Side-chain replacements in a minibinder against a DUF86 protein

The binder covers a mostly helical surface of a DUF86 domain-containing protein from Saprospirales, where charged and nonpolar side chains lie beside a tyrosine-bearing loop. All structures and effects described here are model predictions, and none has been tested by experiment.

Target sequence, possibly a single domain of the protein: MKEKPPDKARLQHIRDAIEEVESYVEGIDLAFFEKDSKTRFASIKQLEIVGEAVYHLTNELKEKYPEVEWKAIAGLRHILVHDYYEIQNDILWRIIQVHVPVFKGQILRVILEIED

Starting binder, 72 residues: MSEEEREERARITVETNEVLDEAMRMLANGVSVEEIERFLEELAEADGSDEFADGMSPILMIIRDQAELMAQ

Predicted structure:
Amino acid sequence: MKEKPPDKARLQHIRDAIEEVESYVEGIDLAFFEKDSKTRFASIKQLEIVGEAVYHLTNELKEKYPEVEWKAIAGLRHILVHDYYEIQNDILWRIIQVHVPVFKGQILRVILEIED
Amino acid sequence: MSEEEREERARITVETNEVLDEAMRMLANGVSVEEIERFLEELAEADGSDEFADGMSPILMIIRDQAELMAQ
Repeated sequence: MKEKPPDKARLQHIRDAIEEVESYVEGIDLAFFEKDSKTRFASIKQLEIVGEAVYHLTNELKEKYPEVEWKAIAGLRHILVHDYYEIQNDILWRIIQVHVPVFKGQILRVILEIED
Repeated sequence: MSEEEREERARITVETNEVLDEAMRMLANGVSVEEIERFLEELAEADGSDEFADGMSPILMIIRDQAELMAQ
């Protein structure tokens, strides 16, 4: 049986994926985001990567940080990536602008604390 | 990942997006966020898998965001 990466490595991957999303949307507004399918697709892919990594974090870690919405973030890996849901573009944008920064702060704190 | 695991993941992804679409229609038709939450909880319980249940949490988050936007 192959060993899985430790939680710390996955948390660092989560941080990196979040930073990719931030770079994609830096300096743009919702109108551009709605028109530019490359930015949307790239952002969705990174959020899927975030959700997958969160899914694989240990329950032990998640129980230490119950304030984090682990289940909602993990579930992002199932969110539709196709463009035919116009409503999802607005919601995707809000996830990136509101929820992702909160989660980033939480992840950065967790990384710092497990380095003890 | 085994082929069985890929098929189950694909099933859950398709079903999660179908549920999201239905929840959004319910909201657009005036169903309350609280009623939609119960609908999602019932679906997760009926399916029984943790992975499917994971998909219901972001749907509720999205529904609450959309409801807030519609109130503006």

At the start, the binder's first helix lies against target His78, with binder Arg9 forming a salt bridge to target Glu52. Its third helix runs from target Arg77, past Ala72 and Gly75, to Ile91, Arg94 and His99. Each candidate is made from the running best, initially this design, and compared with it. Every replacement is in the binder.

Asp21→Tyr, in the first helix, is computed to be neutral. The aspartate has no lasting contact with the target, whereas the new ring rests against target Tyr85. That aromatic pairing brings no evident gain, and Asp21 stays.

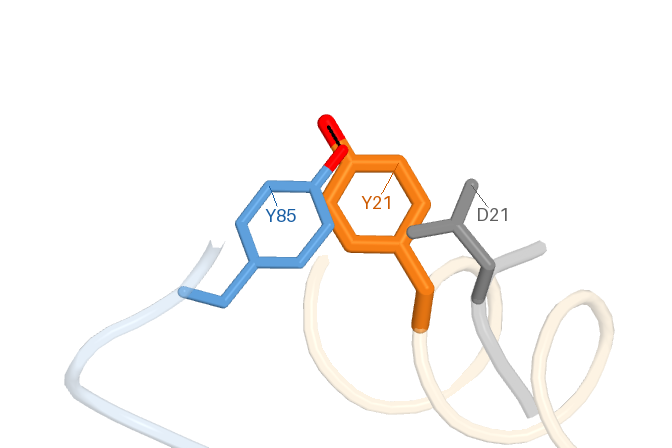
Asp21→Tyr beside target Tyr85, with the old side chain in gray, the new one in orange and target residues in blue. The close-ups each come from a single predicted structure, whose polar contacts are dashed; a bond that most other predictions lack is treated as absent in the text.

Asp21→Glu also leaves predicted binding about where it was. The extra methylene lets the side chain reach target Tyr85 while keeping its charge. Simply touching this loop tyrosine seems to be worth little, and the starting design remains the running best.

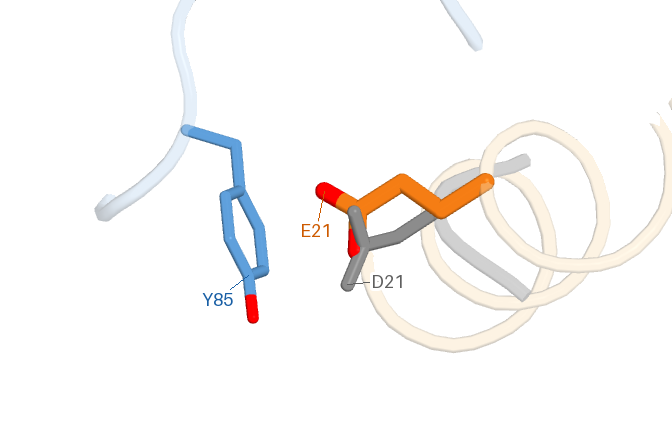
Asp21→Glu with target Tyr85.

Leu69→Val, near the end of the third helix, is computed to be unfavorable. Leucine only grazes target Arg94, and valine sits more firmly against it. Elsewhere, binder Thr16 gains target Ile79, but binder Asn17 loses its contact with target Leu80, including a backbone hydrogen bond. The local contacts do not explain the decline, and the leucine is kept.

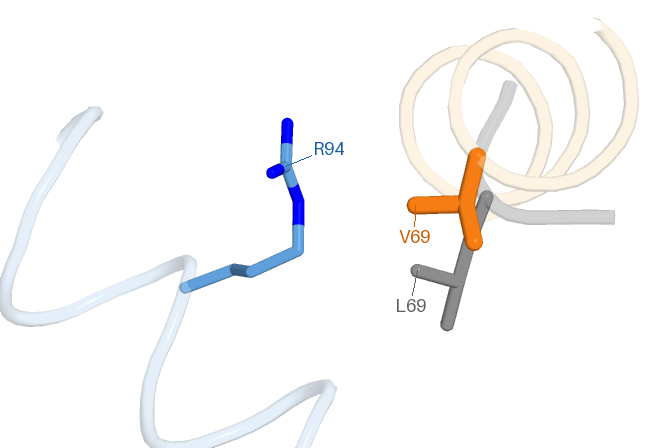
Leu69→Val with target Arg94.

With Thr13→Ala, in the first helix, the candidate is expected to be a stronger binder. The threonine's hydrogen bond to target His78 goes, and alanine nestles against Val81 and Tyr84 of the target loop. Binder Ala10 also reaches Tyr84, while binder Asn17 moves its hydrogen bonding from the backbone of target His78 and Leu80 to that of Ile79 and meets Tyr85. The smaller side chain may let the helix settle against the loop. This becomes the running best.

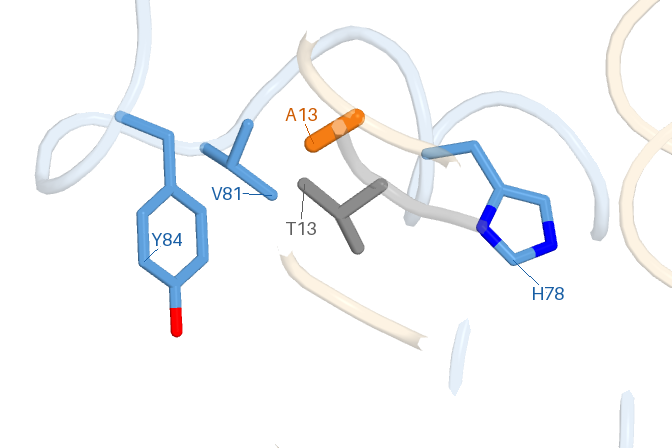
Thr13→Ala with target His78, Val81 and Tyr84.

Asp21→Trp is computed to be strongly unfavorable. In the running best, Asp21 now hydrogen-bonds to target Tyr85, and tryptophan trades that bond for contact with target Gln88. Binder Ala13, Asn17 and Leu20 lose their packing against target Tyr84, Ile79 and Ile87, respectively, although binder Asp65 gains a hydrogen bond to target His99. The bulky indole may unseat the helix from the loop. Tyrosine was tolerated here before residue 13 changed, so the context may matter as much as the size. Asp21 is retained.

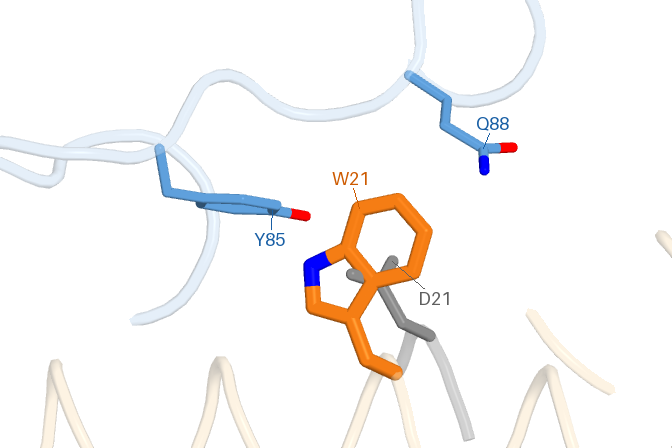
Asp21→Trp with target Tyr85 and Gln88.

The candidate combining Ala13→Thr and Pro58→Ala is expected to be a much stronger binder. Thr13 recovers its hydrogen bond to target His78 in place of the alanine's loop contacts, and binder Asn17 returns to the His78 backbone. In the third helix, Ala58 touches the same target residues as the proline did, Ala72, Gly75 and Ile79, while binder Glu51 gains packing against target Tyr55 and Arg77.

Because residue 13 has reverted, this candidate differs from the start only at 58, so Pro58→Ala accounts for the gain over the starting design. Proline lacks a backbone amide hydrogen and tends to distort a helix, and alanine probably allows a more regular helix against the same patch. This is the new running best, carrying Thr13 and Ala58.

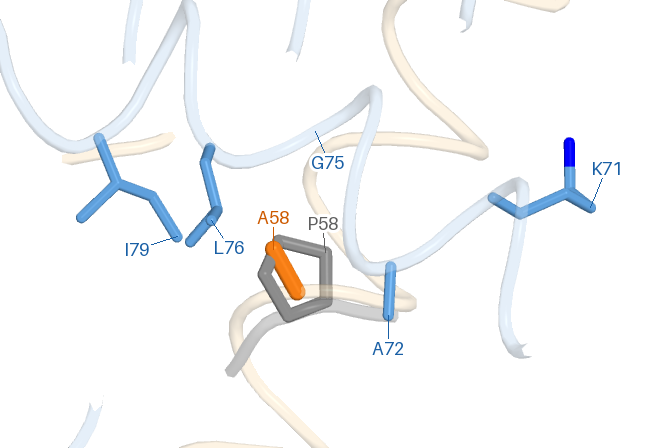
Pro58→Ala with target Lys71, Ala72, Gly75, Leu76 and Ile79.

Met61→Val together with Asp65→Gln, one turn apart on the third helix, gives a predicted weaker binder. Methionine spans target Ala72 and His99, but the shorter valine reaches only Ala72. Glutamine still lies along target Arg94, without the aspartate's salt bridge to it or hydrogen bond to His99. Binder Ala58 also loses target Ile79. Leaving His99 uncovered is a plausible cost, though the two effects cannot be separated. Neither replacement is kept.

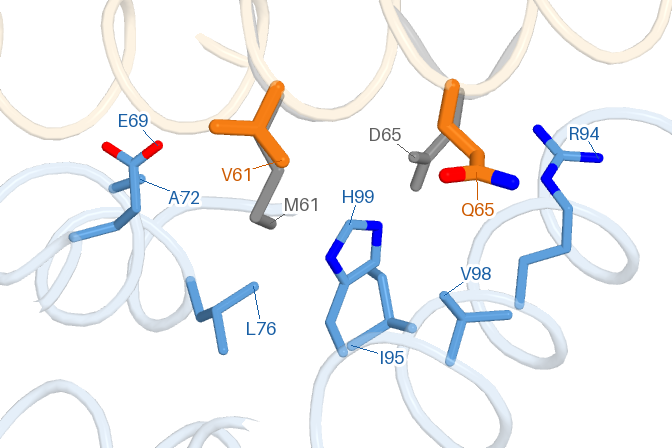
Met61→Val and Asp65→Gln with target Ala72, Leu76, Arg94, Ile95 and His99 among the residues drawn.

Glu18→Gln with Ala53→Ser makes no appreciable computed difference. Residue 18, in the first helix, makes no sustained target contact in either form. In the third helix, serine turns a glancing contact with target Lys71 into a hydrogen bond, while binder Ala58 loses target Ile79. A bond to a flexible lysine may offer little over the bonds both partners make with water. The running best stands.

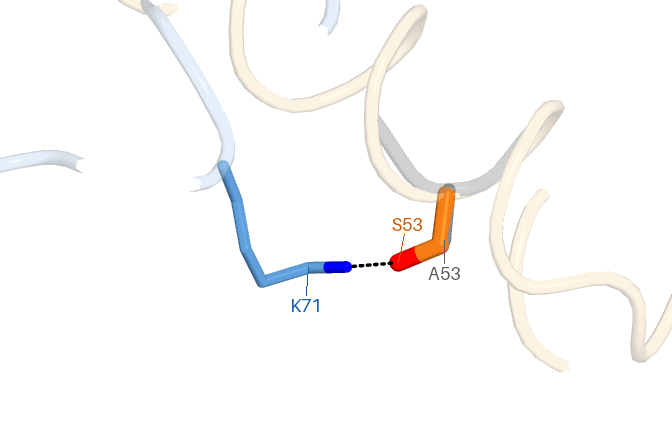
Ala53→Ser with target Lys71.

Pairing Arg9→Phe with Asp54→Glu is likewise computed to be neutral. Phenylalanine gives up the salt bridge to target Glu52, removes a positive charge from beside target Arg77, and lies against Arg77, His78 and Val81. In the third helix, Glu54 keeps the aspartate's salt bridge to Arg77 and contact with target Ala74. It loses the salt bridge to target Lys71, packing against that residue and Tyr55 instead. Gains and losses may cancel, and the pair is set aside.

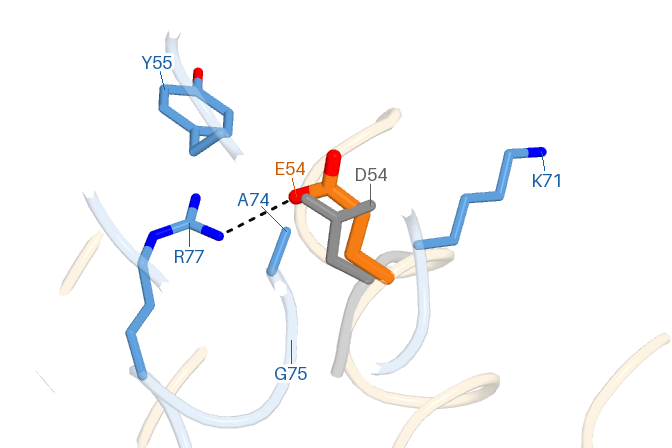
Asp54→Glu with target Tyr55, Lys71, Ala74, Gly75 and Arg77.

Arg9→Ser on its own is expected to bind about as well as the running best. Serine merely brushes target His78, so both the attraction to target Glu52 and the repulsion from target Arg77 disappear. Binder Thr13, Thr16 and Asn17 pick up packing against target His78, Ile79 and Tyr84, respectively. The arginine's salt bridge appears dispensable, perhaps because the nearby like charge offsets it. With nothing gained, Arg9 stays.

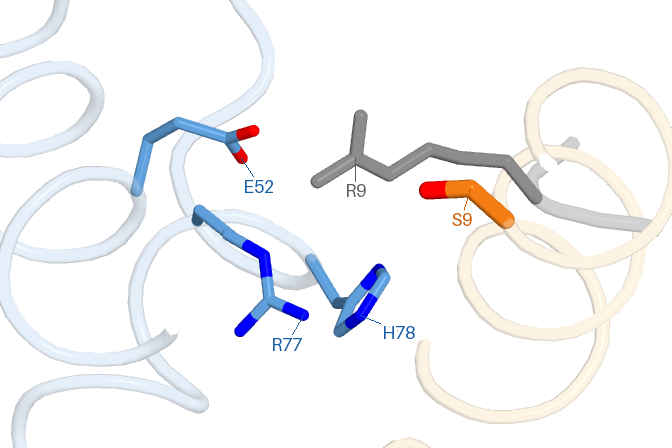
Arg9→Ser with target Glu52, Arg77 and His78.

For Asn17→Met, the computed effect is again negligible. Asparagine hydrogen-bonds to the backbone of target His78 and touches Ile79, whereas methionine lies against target His82. Binder Thr13 adds packing against His78. Nonpolar contact seems able to make up for the lost bond, and the running best is unchanged.

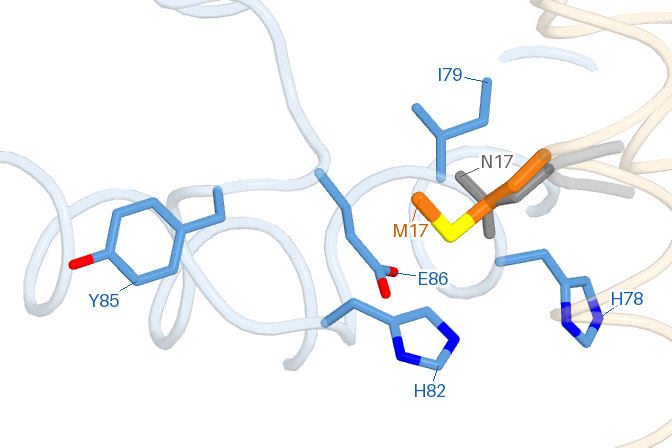
Asn17→Met with target His78, Ile79, His82, Tyr85 and Glu86.

Met61→Phe together with Asp65→Ile is computed to be favorable. Phenylalanine keeps the methionine's contacts with target Ala72 and His99 and adds Leu76 and Ile95. Isoleucine forfeits the salt bridge to target Arg94 and the hydrogen bond to His99, yet stays against both and extends to target Ile91 and Ile95. Binder Ala58 shifts from target Ile79 to Leu76, the first helix gains contacts with target Ile79 and Tyr85, and binder Glu51 loses some packing.

Burying this hydrophobic patch probably outweighs the lost polar bonds. The valine and glutamine pair lost the same bonds without covering new surface, which fits that reading. Neither replacement can be credited alone, and both enter the running best.

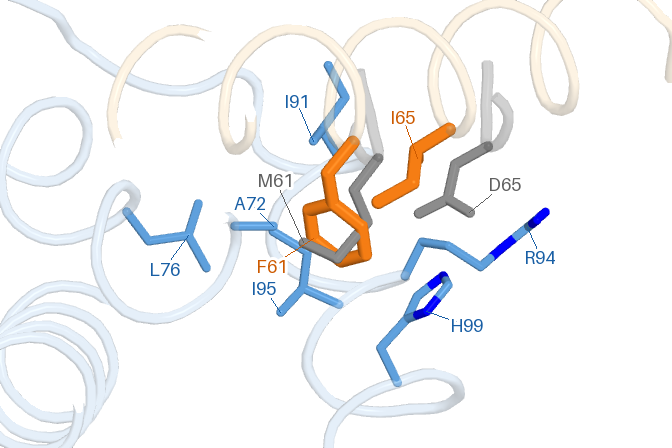
Met61→Phe and Asp65→Ile with target Ala72, Leu76, Ile91, Arg94, Ile95 and His99.

Asn17→Gln with Ser57→Ala leaves the expected strength essentially level. Glutamine preserves the hydrogen bond to the backbone of target His78 and leans on Tyr84 instead of Tyr85, while binder Thr13 and Val14 lose Tyr84. In the third helix, alanine touches target Lys71 and Ala72 just as serine does. These conservative replacements appear to do much the same jobs as the originals, and they are not adopted.

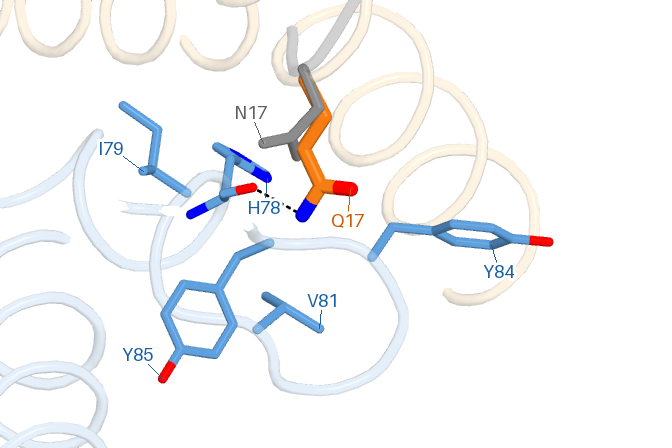
Asn17→Gln with target His78, Ile79, Val81, Tyr84 and Tyr85.

Ala58→Glu is expected to make a much weaker binder. Glutamate keeps the alanine's contacts with target Ala72, Gly75 and Leu76 and adds Ile79, but none of these side chains can pair with a carboxylate. Crowding a charge into this nonpolar spot is the likely penalty. The first helix also loses contacts with target Val81 and Tyr84. Ala58 is retained.

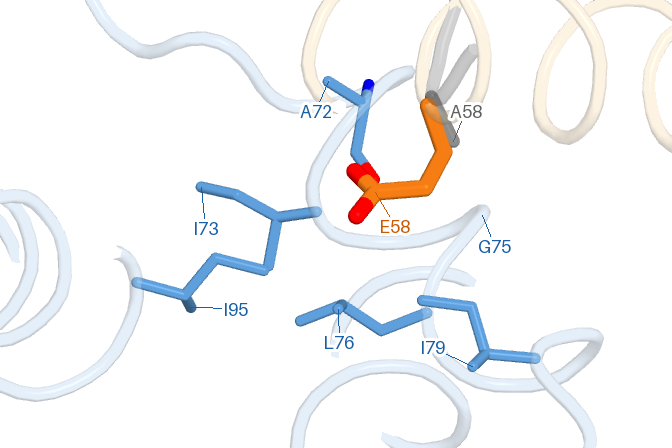
Ala58→Glu with target Ala72, Ile73, Gly75, Leu76, Ile79 and Ile95.

The computed result of Leu69→Lys is neutral. In the running best, the leucine rests against target Asp90 and Ile91, and lysine exchanges this for a salt bridge to Asp90. Elsewhere, binder Glu51 gains contact with target His78, while binder Thr13 loses its hydrogen bond to it and binder Phe61 loses target Leu76. This end of the interface apparently accepts a complementary charge without rewarding it, so Leu69 stays.

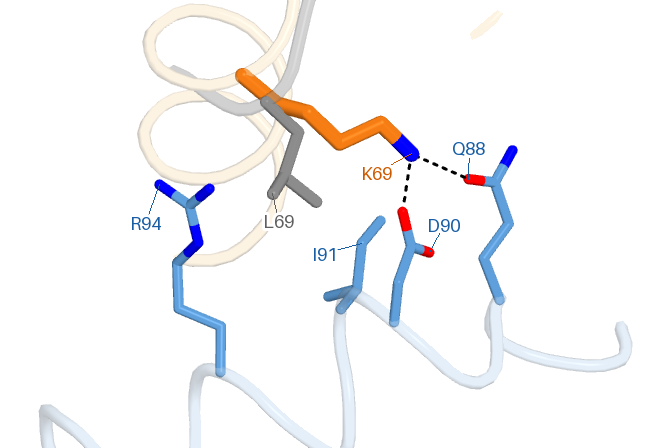
Leu69→Lys with target Gln88, Asp90, Ile91 and Arg94.

Ser57→Phe produces no clear change in predicted binding. The ring meets the same target residues as the serine, Lys71 and Ala72, and binder Thr13 loses target Val81. Tolerance of so much extra bulk suggests that this position has open space beside it. The serine is kept.

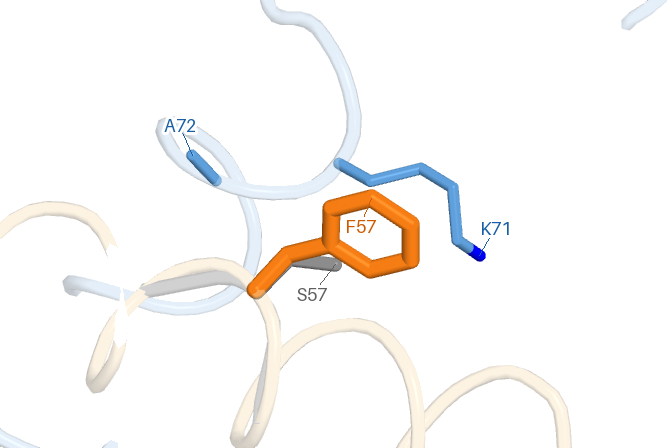
Ser57→Phe with target Lys71 and Ala72.

Gly55→Leu and Glu68→Trp, both in the third helix, are together computed to be unfavorable. Glycine lies at the fringe of target Gly75 and Ile79, whereas leucine presses against target His78. Binder Ile12 loses its contact with that histidine, binder Thr13 its hydrogen bond to it, and binder Arg9 its salt bridge to target Glu52. Tryptophan lies along target Arg94 but cannot make the glutamate's salt bridge. Crowding of the first helix, the lost charge pair, or both could be responsible. The running best is unaltered.

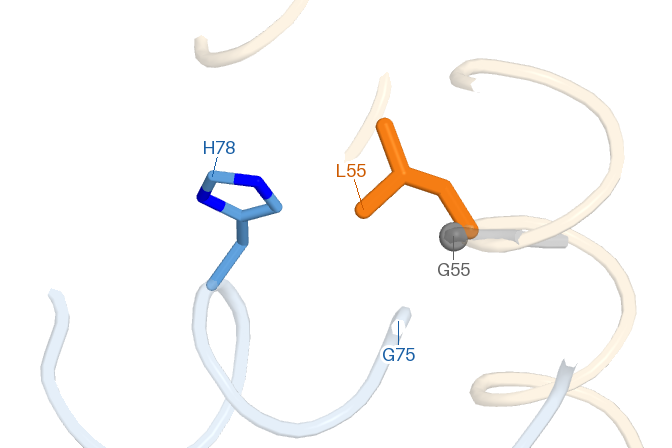
Gly55→Leu with target Gly75 and His78.

With Met24→Arg and Leu69→Ile, the candidate is expected to bind about equally well. Methionine, in the first helix, only skims target Gln88 and Ile91, while arginine lies against Gln88 and hydrogen-bonds to the backbone of target Glu86. Isoleucine keeps the leucine's contacts with target Asp90 and Ile91. The first helix gains target His82 but loses contacts with Val81 and Tyr84. Since isoleucine is also beta-branched, branching alone is an unlikely explanation for the earlier valine result. Neither replacement is carried forward.

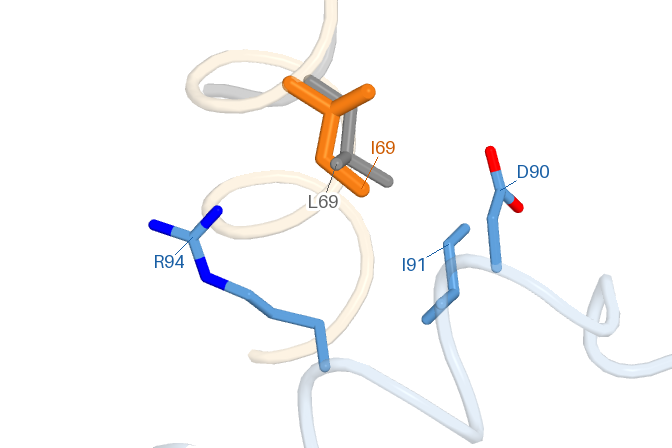
Leu69→Ile with target Asp90, Ile91 and Arg94.

The best design overall carries Pro58→Ala, Met61→Phe and Asp65→Ile. It is expected to be a much stronger binder than the start, and its interface is predicted with confidence.

Final binder: MSEEEREERARITVETNEVLDEAMRMLANGVSVEEIERFLEELAEADGSDEFADGMSAILFIIRIQAELMAQ

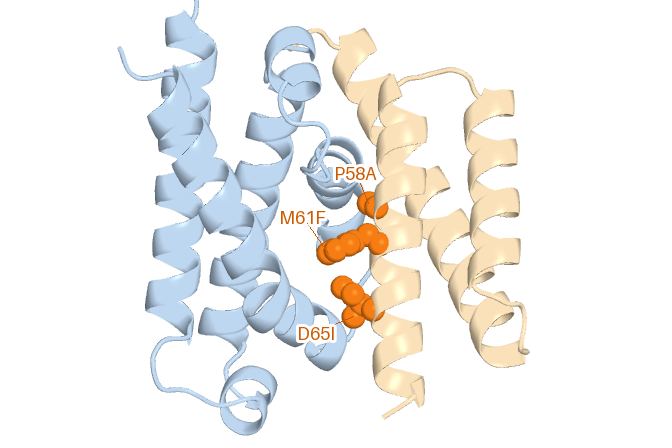
The whole final complex, with the target in pale blue, the binder in pale orange and the side chains that differ from the start as orange spheres.

Against this target, the predictions favor a regular third helix with a nonpolar face. Binder position 58 does best with a small, helix-friendly alanine against target Ala72, Gly75 and Leu76. Phe61 and Ile65, as a pair, cover target Leu76, Ile91, Ile95 and His99, with binder Ile62 alongside. Acidic residues flank this core, with binder Glu51 and Asp54 pairing with target Arg77, Asp54 also with Lys71, and binder Glu68 with Arg94. The first helix holds target His78 and the adjoining loop through Ile12, Thr13, Thr16, Asn17 and Leu20, although alanine at 13 was favorable while Pro58 was present.

Binder positions 9, 17 and 57 accept varied side chains, and extra peripheral hydrogen bonds or salt bridges bring no clear predicted gain. The predictions disfavor proline or glutamate at 58, tryptophan at 21 and valine at 69 in the backgrounds tried, along with the pairs Val61 with Gln65 and Leu55 with Trp68.